Designing a nanobody against a DUF370 protein from Tissierellia

The surface covered by the binder centers on a loop that mixes hydrophobic side chains with asparagines and exposed backbone. Around it lie a helical region bearing both charged and nonpolar residues, a short polar loop and parts of several strands. The target is a DUF370 domain-containing protein from Tissierellia, and the binder is a nanobody of 122 residues.

Target sequence: MLIHIGDNISIEEKDIIVILNKKTVDESKINSAYIDYLIKNNYLVNNVDEINTYIISKTRNTKSKNKNKKKDLIKLYVSNISSNSLLKRSKGLDRREKYGQ

Starting nanobody sequence: QVQLQESGGGLVQAGGSLRLSCAVSGSGSKSRNVGWYRQAPGKQREFVASINKDDPYYYRDSVKGRFTISRDNAKNTVYLQMNSLKPEDTAVYYCNAVKSKNGTRRRLRQYWGQGTQVTVSS

Co-folded model of the target and the binder:
């Protein structure tokens, strides 16, 4: 099942490790340090003008030229969509809206 | 300041190929996260592909297998090779760079080029 996070970016729900809203990250030393670590180490995929949500995913790195990187690949996405809206999508609550054409 | 300049757009028949270039200039630091977005008239902007350092990092599903993102670090240029083009690929293509001045989310900035038109005729 695909979750859309803006700019028509799709993430497979099974690949999502965690969804964190901006306020929670800003108010937590542990979460903010981890997000900053991901940015500093070049795990960020995209950017938006106003970040409301951080999405951390893990996918298998089978397409890398470096075969030592066949382990899981951590990715950080950012979205201007609220974490509550994204959490509803990750739980499949929006499934009927996808098929209700 | 980081500056981005796209080139390589044009008119091409369906099934054809184009290579877009995004030249990155400005400050002395190389932006490691560069991506391509596109926007067709009357449609929302969409993320197409991104590269992190030298590794492709994202492709939207509709372009996988047809588009390839790559980088030439000596020229500070990111390329989008577009093969098997379809009329629905018609859009203005923008490159985008993301940079944090101090490696934190609070100094995270993004930079956009002015765009290059790609038109795919049927």
């Amino acid at each position: 099942m695909l979750i859309h996070i803006g700019d028509n970016i799709s993430i497979e729900e099974k690949d999502i490790i965690v969804i964190l809203n901006k306020k929670t990250v800003d108010e937590s030393k542990i979460n903010s340090a981890y997000i900053d670590y991901l940015i500093k180490n070049n795990y960020l995929v995209n950017n938006v003008d106003e970040i409301n949500t951080y999405i951390i995913s893990k996918t298998r790195n089978t397409k890398s030229k470096n075969k030592n990187k066949k382990k899981d690949l951590i990715k950080l996405y950012v979205s201007n969509i609220s974490s509550n809206s994204l959490l509803k999508r990750s739980k499949g609550l929006d499934r009927r809206e996808k098929y209700g054409q | 300041q980081v500056q981005l300049q796209e080139s390589g757009g044009g008119l091409v028949q369906a099934g054809g190929s184009l290579r877009l270039s995004c030249a990155v200039s400005g400050s002395g630091s190389k932006s490691r996260n560069v991506g391509w977005y596109r926007q067709a008239p009357g449609k929302q902007r969409e993320f197409v592909a991104s590269i992190n350092k030298d590794d492709p990092y994202y492709y939207r599903d509709s372009v996988k297998g047809r588009f390839t993102i790559s980088r030439d670090n000596a020229k500070n240029t990111v390329y989008l090779q577009m093969n098997s083009l379809k009329p629905e690929d018609t859009a203005v293509y923008y490159c985008n760079a993301v940079k944090s001045k101090n490696g934190t989310r609070r100094r995270l900035r993004q930079y956009w080029g002015q765009g290059t038109q790609v038109t795919v005729s049927s």

All structures and binding effects here are computed predictions, not experimental measurements. Residues are numbered sequentially along each chain, without an antibody numbering scheme.

In the starting model, CDR1 and CDR2 meet the target's central loop around N42 to V45. CDR3 reaches from that loop to the target's acidic D26 and D36, and framework residues meet target D7, N8 and I9. Each step mutates the working design, meaning the best design so far, and is compared with it.

1. The modeled complex suggests that S50N leaves binding essentially unchanged. In CDR2, S50 only grazes target V45, while the larger asparagine rests against it. Meanwhile, binder Y57 loses its hydrogen bond to the backbone of target Y43, so gain and loss may cancel. The starting sequence remains the working design.

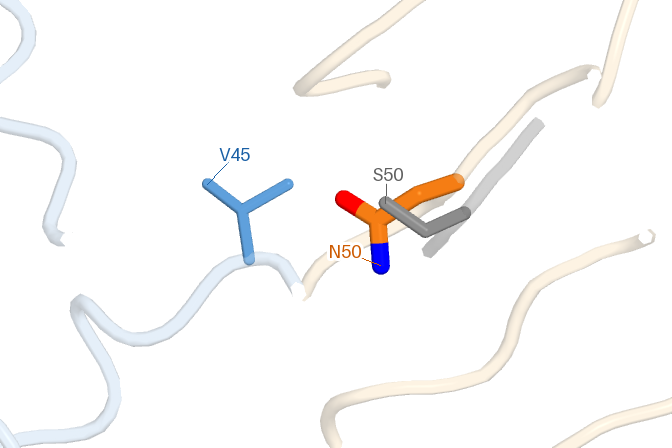
S50N beside target V45, with the old side chain in gray, the new one in orange and the target in blue. Throughout, dashed lines are the polar contacts of just the one model drawn; the text goes by what most predictions agree on, which may be fewer bonds.

2. With R32Q/N33Y in place, predicted binding is weaker than for the working design. In CDR1, R32 lies against target N42, and N33 hydrogen bonds to the backbone of target L44. The variant cannot be placed reliably on the target, so its contacts are unknown. Tyrosine may be too bulky so near the target backbone, but either mutation could be responsible. Neither is kept.

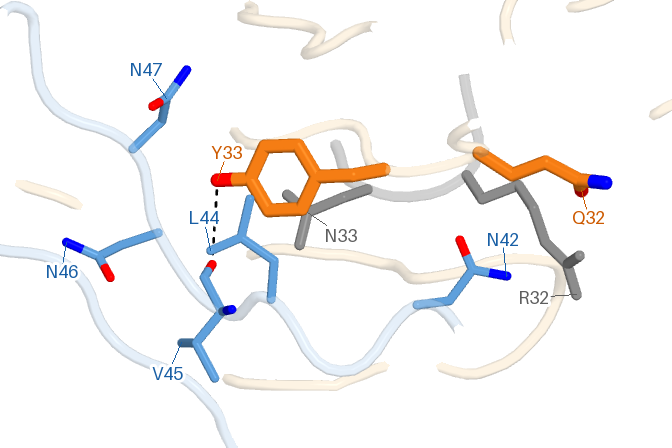
R32Q/N33Y with target N42, L44, V45, N46 and N47.

3. The predicted grip of the N33S/S100Y variant loosens greatly. N33 has its bond to the backbone of target L44, whereas S100 in CDR3 only brushes target I39. Serine may be too short to replace the asparagine, although no dependable complex emerges to test that idea. The pair is discarded.

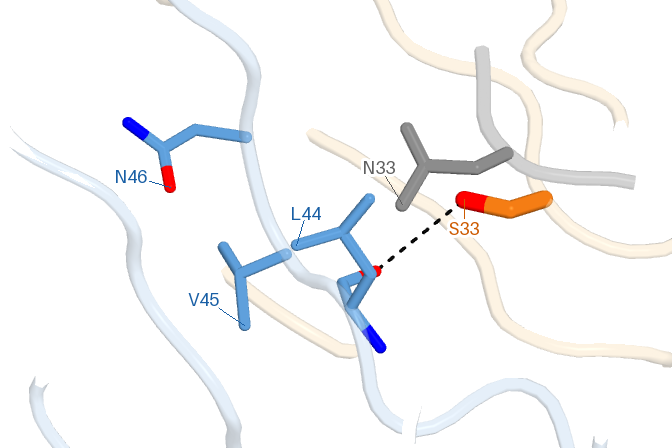
N33S with target L44, V45 and N46.

4. For N33G/Y57R, computed affinity falls far below that of the working design. Y57 in CDR2 sits among target Y43, V45, L73 and K75 and hydrogen bonds to the target backbone. Arginine puts a flexible positive charge near target K75, and glycine removes the side chain that bonds to target L44. Both are plausible costs, but the new binding geometry is uncertain. The working design stands.

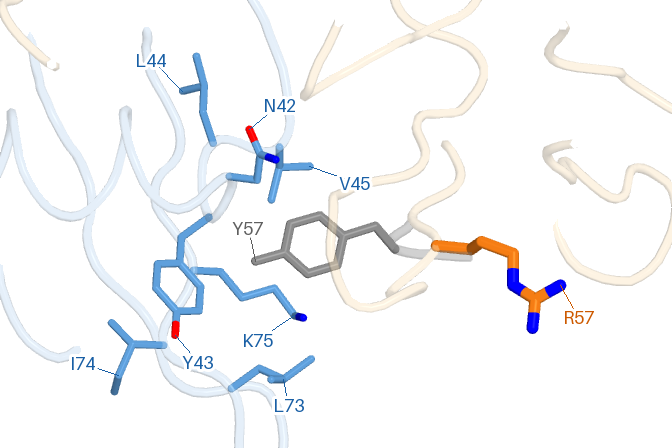
Y57R with target N42 to V45 and L73 to K75.

5. In the model, R32L/N33D/Y58S/Q110F makes the binder much less sticky toward the target. Besides altering both CDR1 contacts, it removes the CDR2 ring that covers target I9 and V45. It also replaces Q110 in CDR3, which hydrogen bonds to target D49, with a side chain unable to do so. Without a trustworthy pose the loss cannot be apportioned, and the set is dropped.

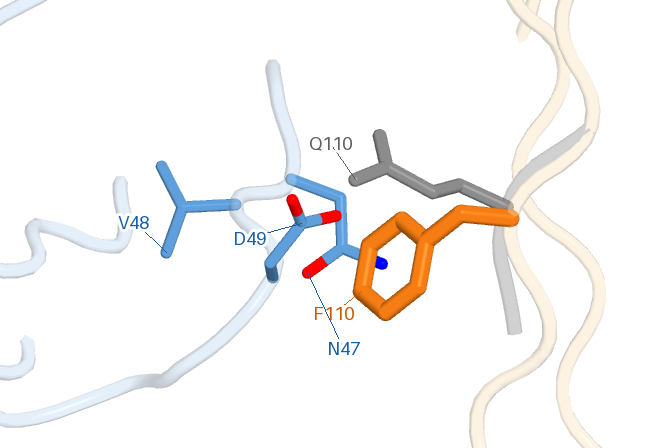
Q110F near target N47, V48 and D49, with the variant overlaid on the earlier design's pose.

6. Y58F/T104Q/R105A/R106M is predicted to weaken binding sharply. In CDR3, R105 forms salt bridges with target D26 and D36, T104 leans on D36, and R106 scarcely reaches D26. Alanine cannot pair with these acids, which makes R105A a natural suspect. However, binder Y58 also loses its hydroxyl, and the variant has no clear placement. Nothing is carried forward.

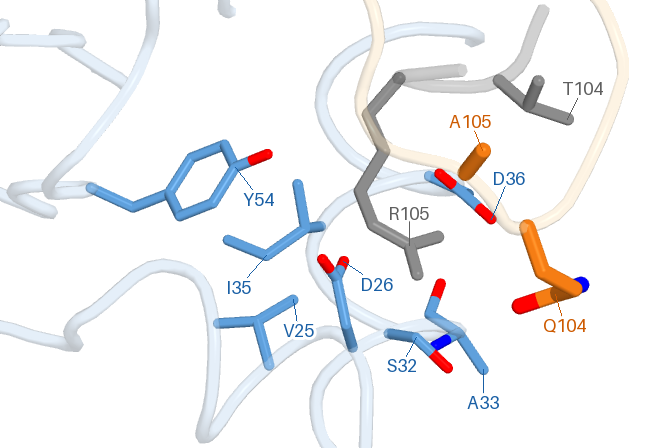
T104Q/R105A near target D26, S32, I35 and D36, with the variant overlaid on the earlier design's pose.

7. The modeling suggests that R32I/Y57V loosens binding. Both new side chains are short, branched and nonpolar. Valine probably cannot span target Y43, V45, L73 and K75 as tyrosine does, and isoleucine may miss the contact that R32 makes with target N42. The new contacts remain unresolved, and both mutations are set aside.

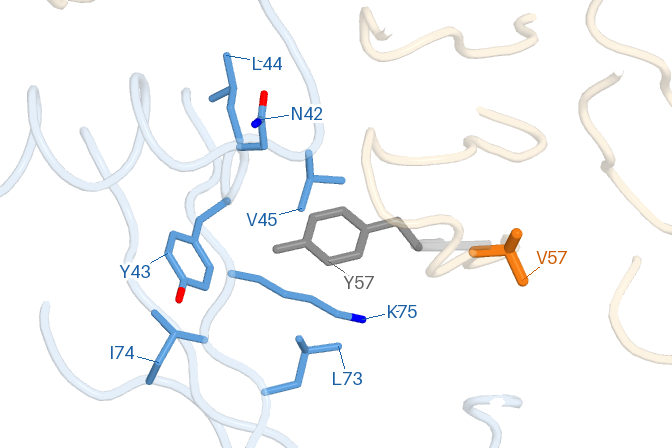
Y57V near target Y43, V45, L73 and K75, with the variant overlaid on the earlier design's pose.

8. With L108F in place, binding is expected to be weaker. L108 in CDR3 nestles against target I39, L44 and N47. Phenylalanine is also hydrophobic, so the likely problem is the size or shape of its rigid ring, although no reliable pose confirms this. Leucine stays.

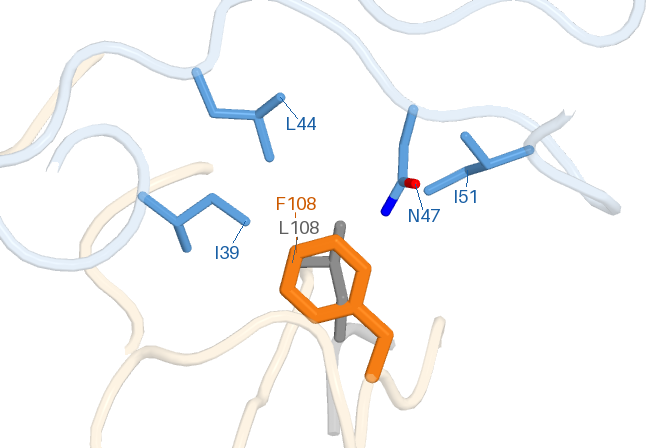
L108F with target I39, L44, N47 and I51.

9. The modeled grip of the N33F/Y58H variant loosens markedly. Phenylalanine cannot reproduce the side-chain hydrogen bond from N33 to target L44, and histidine offers target I9 and V45 a smaller, more polar ring than Y58 does. The variant settles into no convincing complex, so these explanations remain inferences. It is not kept.

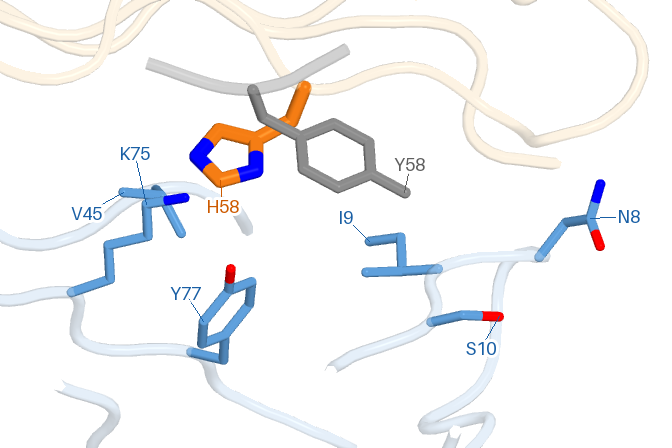
Y58H with target residues including I9, V45, K75 and Y77.

10. For R32Y/N33T/Y57F/R105H, computed affinity roughly matches the working design. T33 keeps the bond to the backbone of target L44 and adds packing against L44 and V45. F57 preserves the aromatic contacts but loses the hydroxyl's hydrogen bonds. H105 meets target D26 and D36 through hydrogen bonds in place of salt bridges. Y32 hardly reaches target N42, and binder T104 leaves target D36. Much of the original chemistry survives, which may explain the tie. The working design is unchanged.

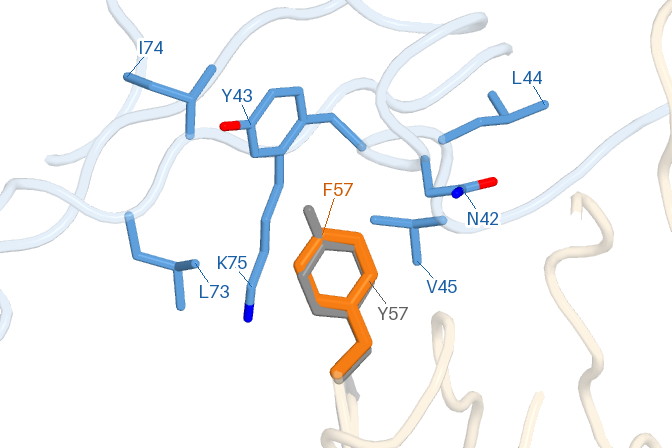
Y57F with target N42 to V45 and L73 to K75.

11. In the prediction, V98I/R109L makes the binder neither more nor less sticky. In CDR3, V98 touches target L44 and N47, and isoleucine extends that contact to N46. Binder position 109 only skims target N47 with either side chain. The added packing apparently counts for little, and the pair is not adopted.

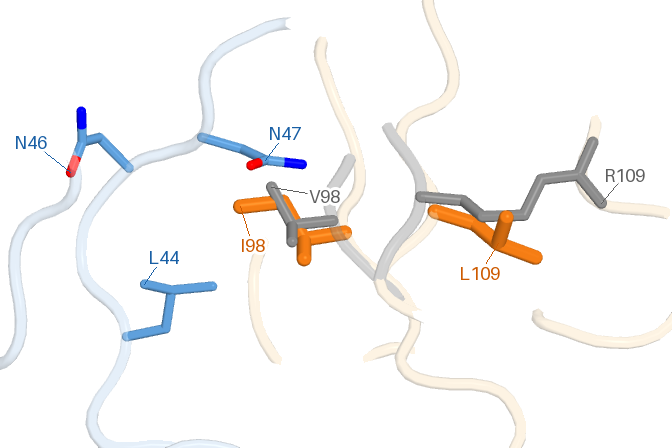
V98I/R109L with target L44, N46 and N47.

12. Y57P/Y58F/V98L/R109T greatly weakens predicted binding. Y57 bonds through its own backbone to target K75, and proline both removes the aromatic ring and constrains that backbone. This is a plausible cause, but the other mutations alter residues facing target I9, V45, L44 and N47, and no firm pose is available. The whole set is rejected.

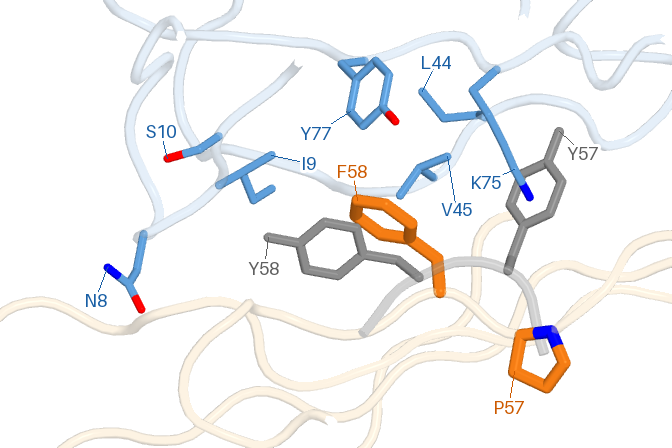
Y57P/Y58F with target residues including I9, L44, V45 and K75.

13. The modeled complex suggests that N33L tightens binding. This CDR1 position gives up its hydrogen bond to the backbone of target L44 and instead packs along L44, V45 and N46. Nearby, binder R32 gains hydrogen bonds to target K40 and N42, and binder S50 to the backbone of target V45, while binder N52 and Y57 lose bonds to the target backbone. Leucine probably suits the nonpolar part of this loop without the bulk of the aromatic rings tried earlier. N33L enters the working design.

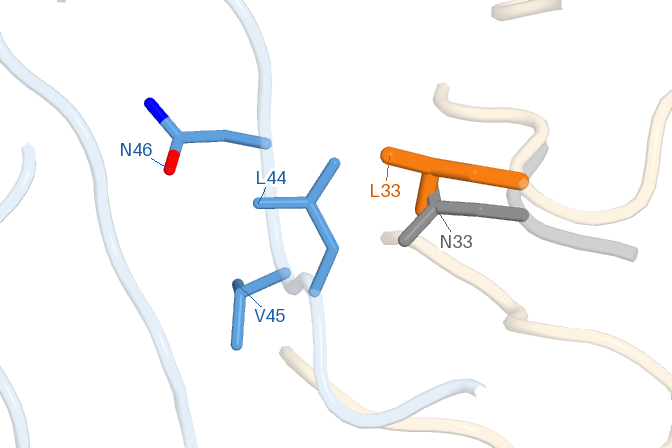
N33L with target L44, V45 and N46.

14. With L108F added to this new background, predicted binding is weaker. The ring keeps contact with target I39 and L44 but trades N47 for I51. Binder Y37 and Q110 gain hydrogen bonds to target N47, so the contacts alone do not explain the decline. Together with step 8, the result suggests that leucine's shape fits better, and L108 is retained.

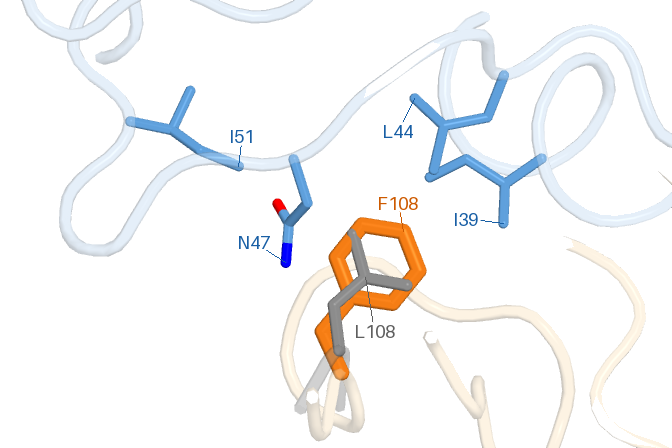
L108F with target I39, L44, N47 and I51.

15. The computed grip of the S50P variant loosens severely. Proline touches target V45 but cannot supply the hydrogen bond that S50 now makes to its backbone. Binder R32 also loses its bonds to target K40 and N42, and binder Y58 comes off target V45. These wider losses suggest that proline disturbs how the binder sits along the loop. Serine stays.

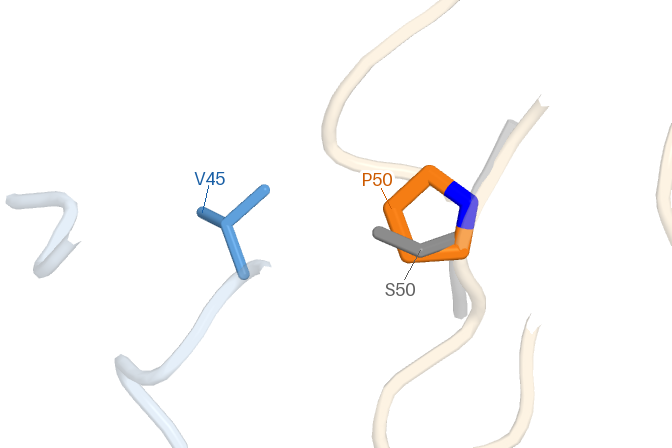
S50P beside target V45.

16. For K53P/S100Y/R106L/Q110N, predicted affinity rises above that of the working design. Where R106 only grazes target D26, L106 lies against D36, I39 and K40 on the target helix and bonds to D36 through its backbone. N110 keeps the hydrogen bond to target D49 and adds others to N47 and the backbone of V48. P53 in CDR2 touches target N42 as lysine does, and Y100 just reaches target K40. The binder also shifts: its framework residues Y37 and W112 gain bonds to target N47 and D49, respectively, while its F47 and Y57 lose some contacts with the central loop. Better coverage of the helix and a richer polar network may explain the gain, but no mutation is isolated. All four are carried forward.

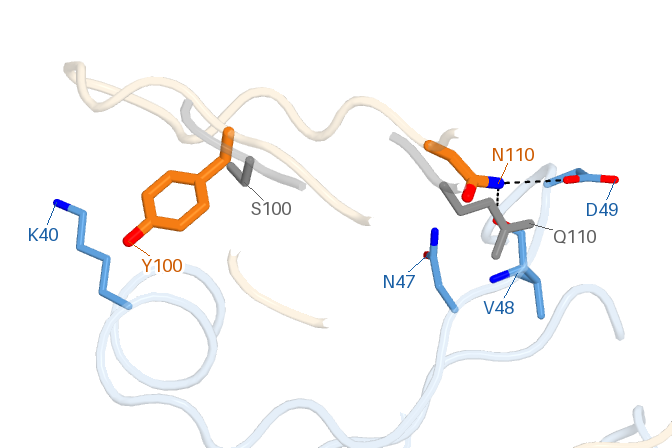
S100Y/Q110N with target K40, N47, V48 and D49.

17. In the model, Y58F/V98L makes the binder stickier toward the target. F58 rests on target V45 and K75 just as tyrosine does, L98 keeps valine's contact with target N47, and binder L108 loses touch with target I39. These contacts do not account for the improvement. The same pair appears in step 12, so that loss probably reflects its companion mutations or the earlier background. Both mutations join the working design.

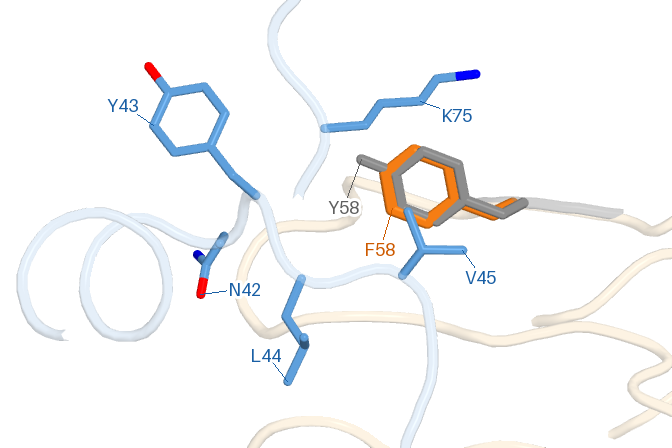
Y58F with target N42 to V45 and K75.

The best design overall is N33L/K53P/Y58F/V98L/S100Y/R106L/Q110N. It is predicted to bind far better than the starting nanobody, and its interface is modeled with confidence.

Final nanobody sequence: QVQLQESGGGLVQAGGSLRLSCAVSGSGSKSRLVGWYRQAPGKQREFVASINPDDPYFYRDSVKGRFTISRDNAKNTVYLQMNSLKPEDTAVYYCNALKYKNGTRLRLRNYWGQGTQVTVSS

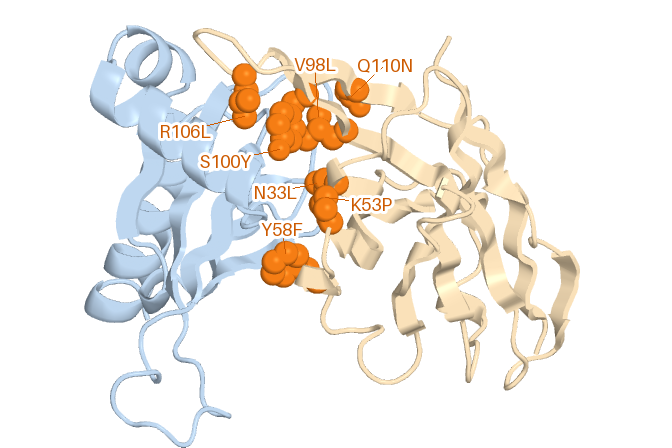
The final complex, with the target in pale blue, the binder in pale orange and side chains that differ from the start as orange spheres.

Along the target's central loop, the predictions favor nonpolar packing flanked by hydrogen bonds to the backbone. The clearest case is leucine at binder position 33, which improves predicted binding by itself and ends up against target L44 and N46. Binder S50 and N52 bond to the backbone of target V45 and L44, respectively. Phenylalanine at 58, against target V45 and K75, and leucine at 98, against target N47, are favored as a pair.

Around that center, the favored design matches each patch with suitable chemistry. Binder L106 and Y100 cover target I39 and K40, while binder N96, N110 and W112 offer hydrogen bonds to target N47 or D49. The mutations among these are supported only as a group. Binder R105 pairs with target D26 and D36, where a hydrogen-bonding histidine is tolerated in one combination. Framework R45, E46 and F47 hold target D7, N8 and I9, although no step tests them.

The predictions argue most directly against proline at binder position 50 and phenylalanine at 108. With less certainty, because the mutations come in combinations, they also disfavor aromatic, very small or acidic residues at 33, nonaromatic residues at 57 in the starting pose, serine or histidine at 58, and alanine at 105.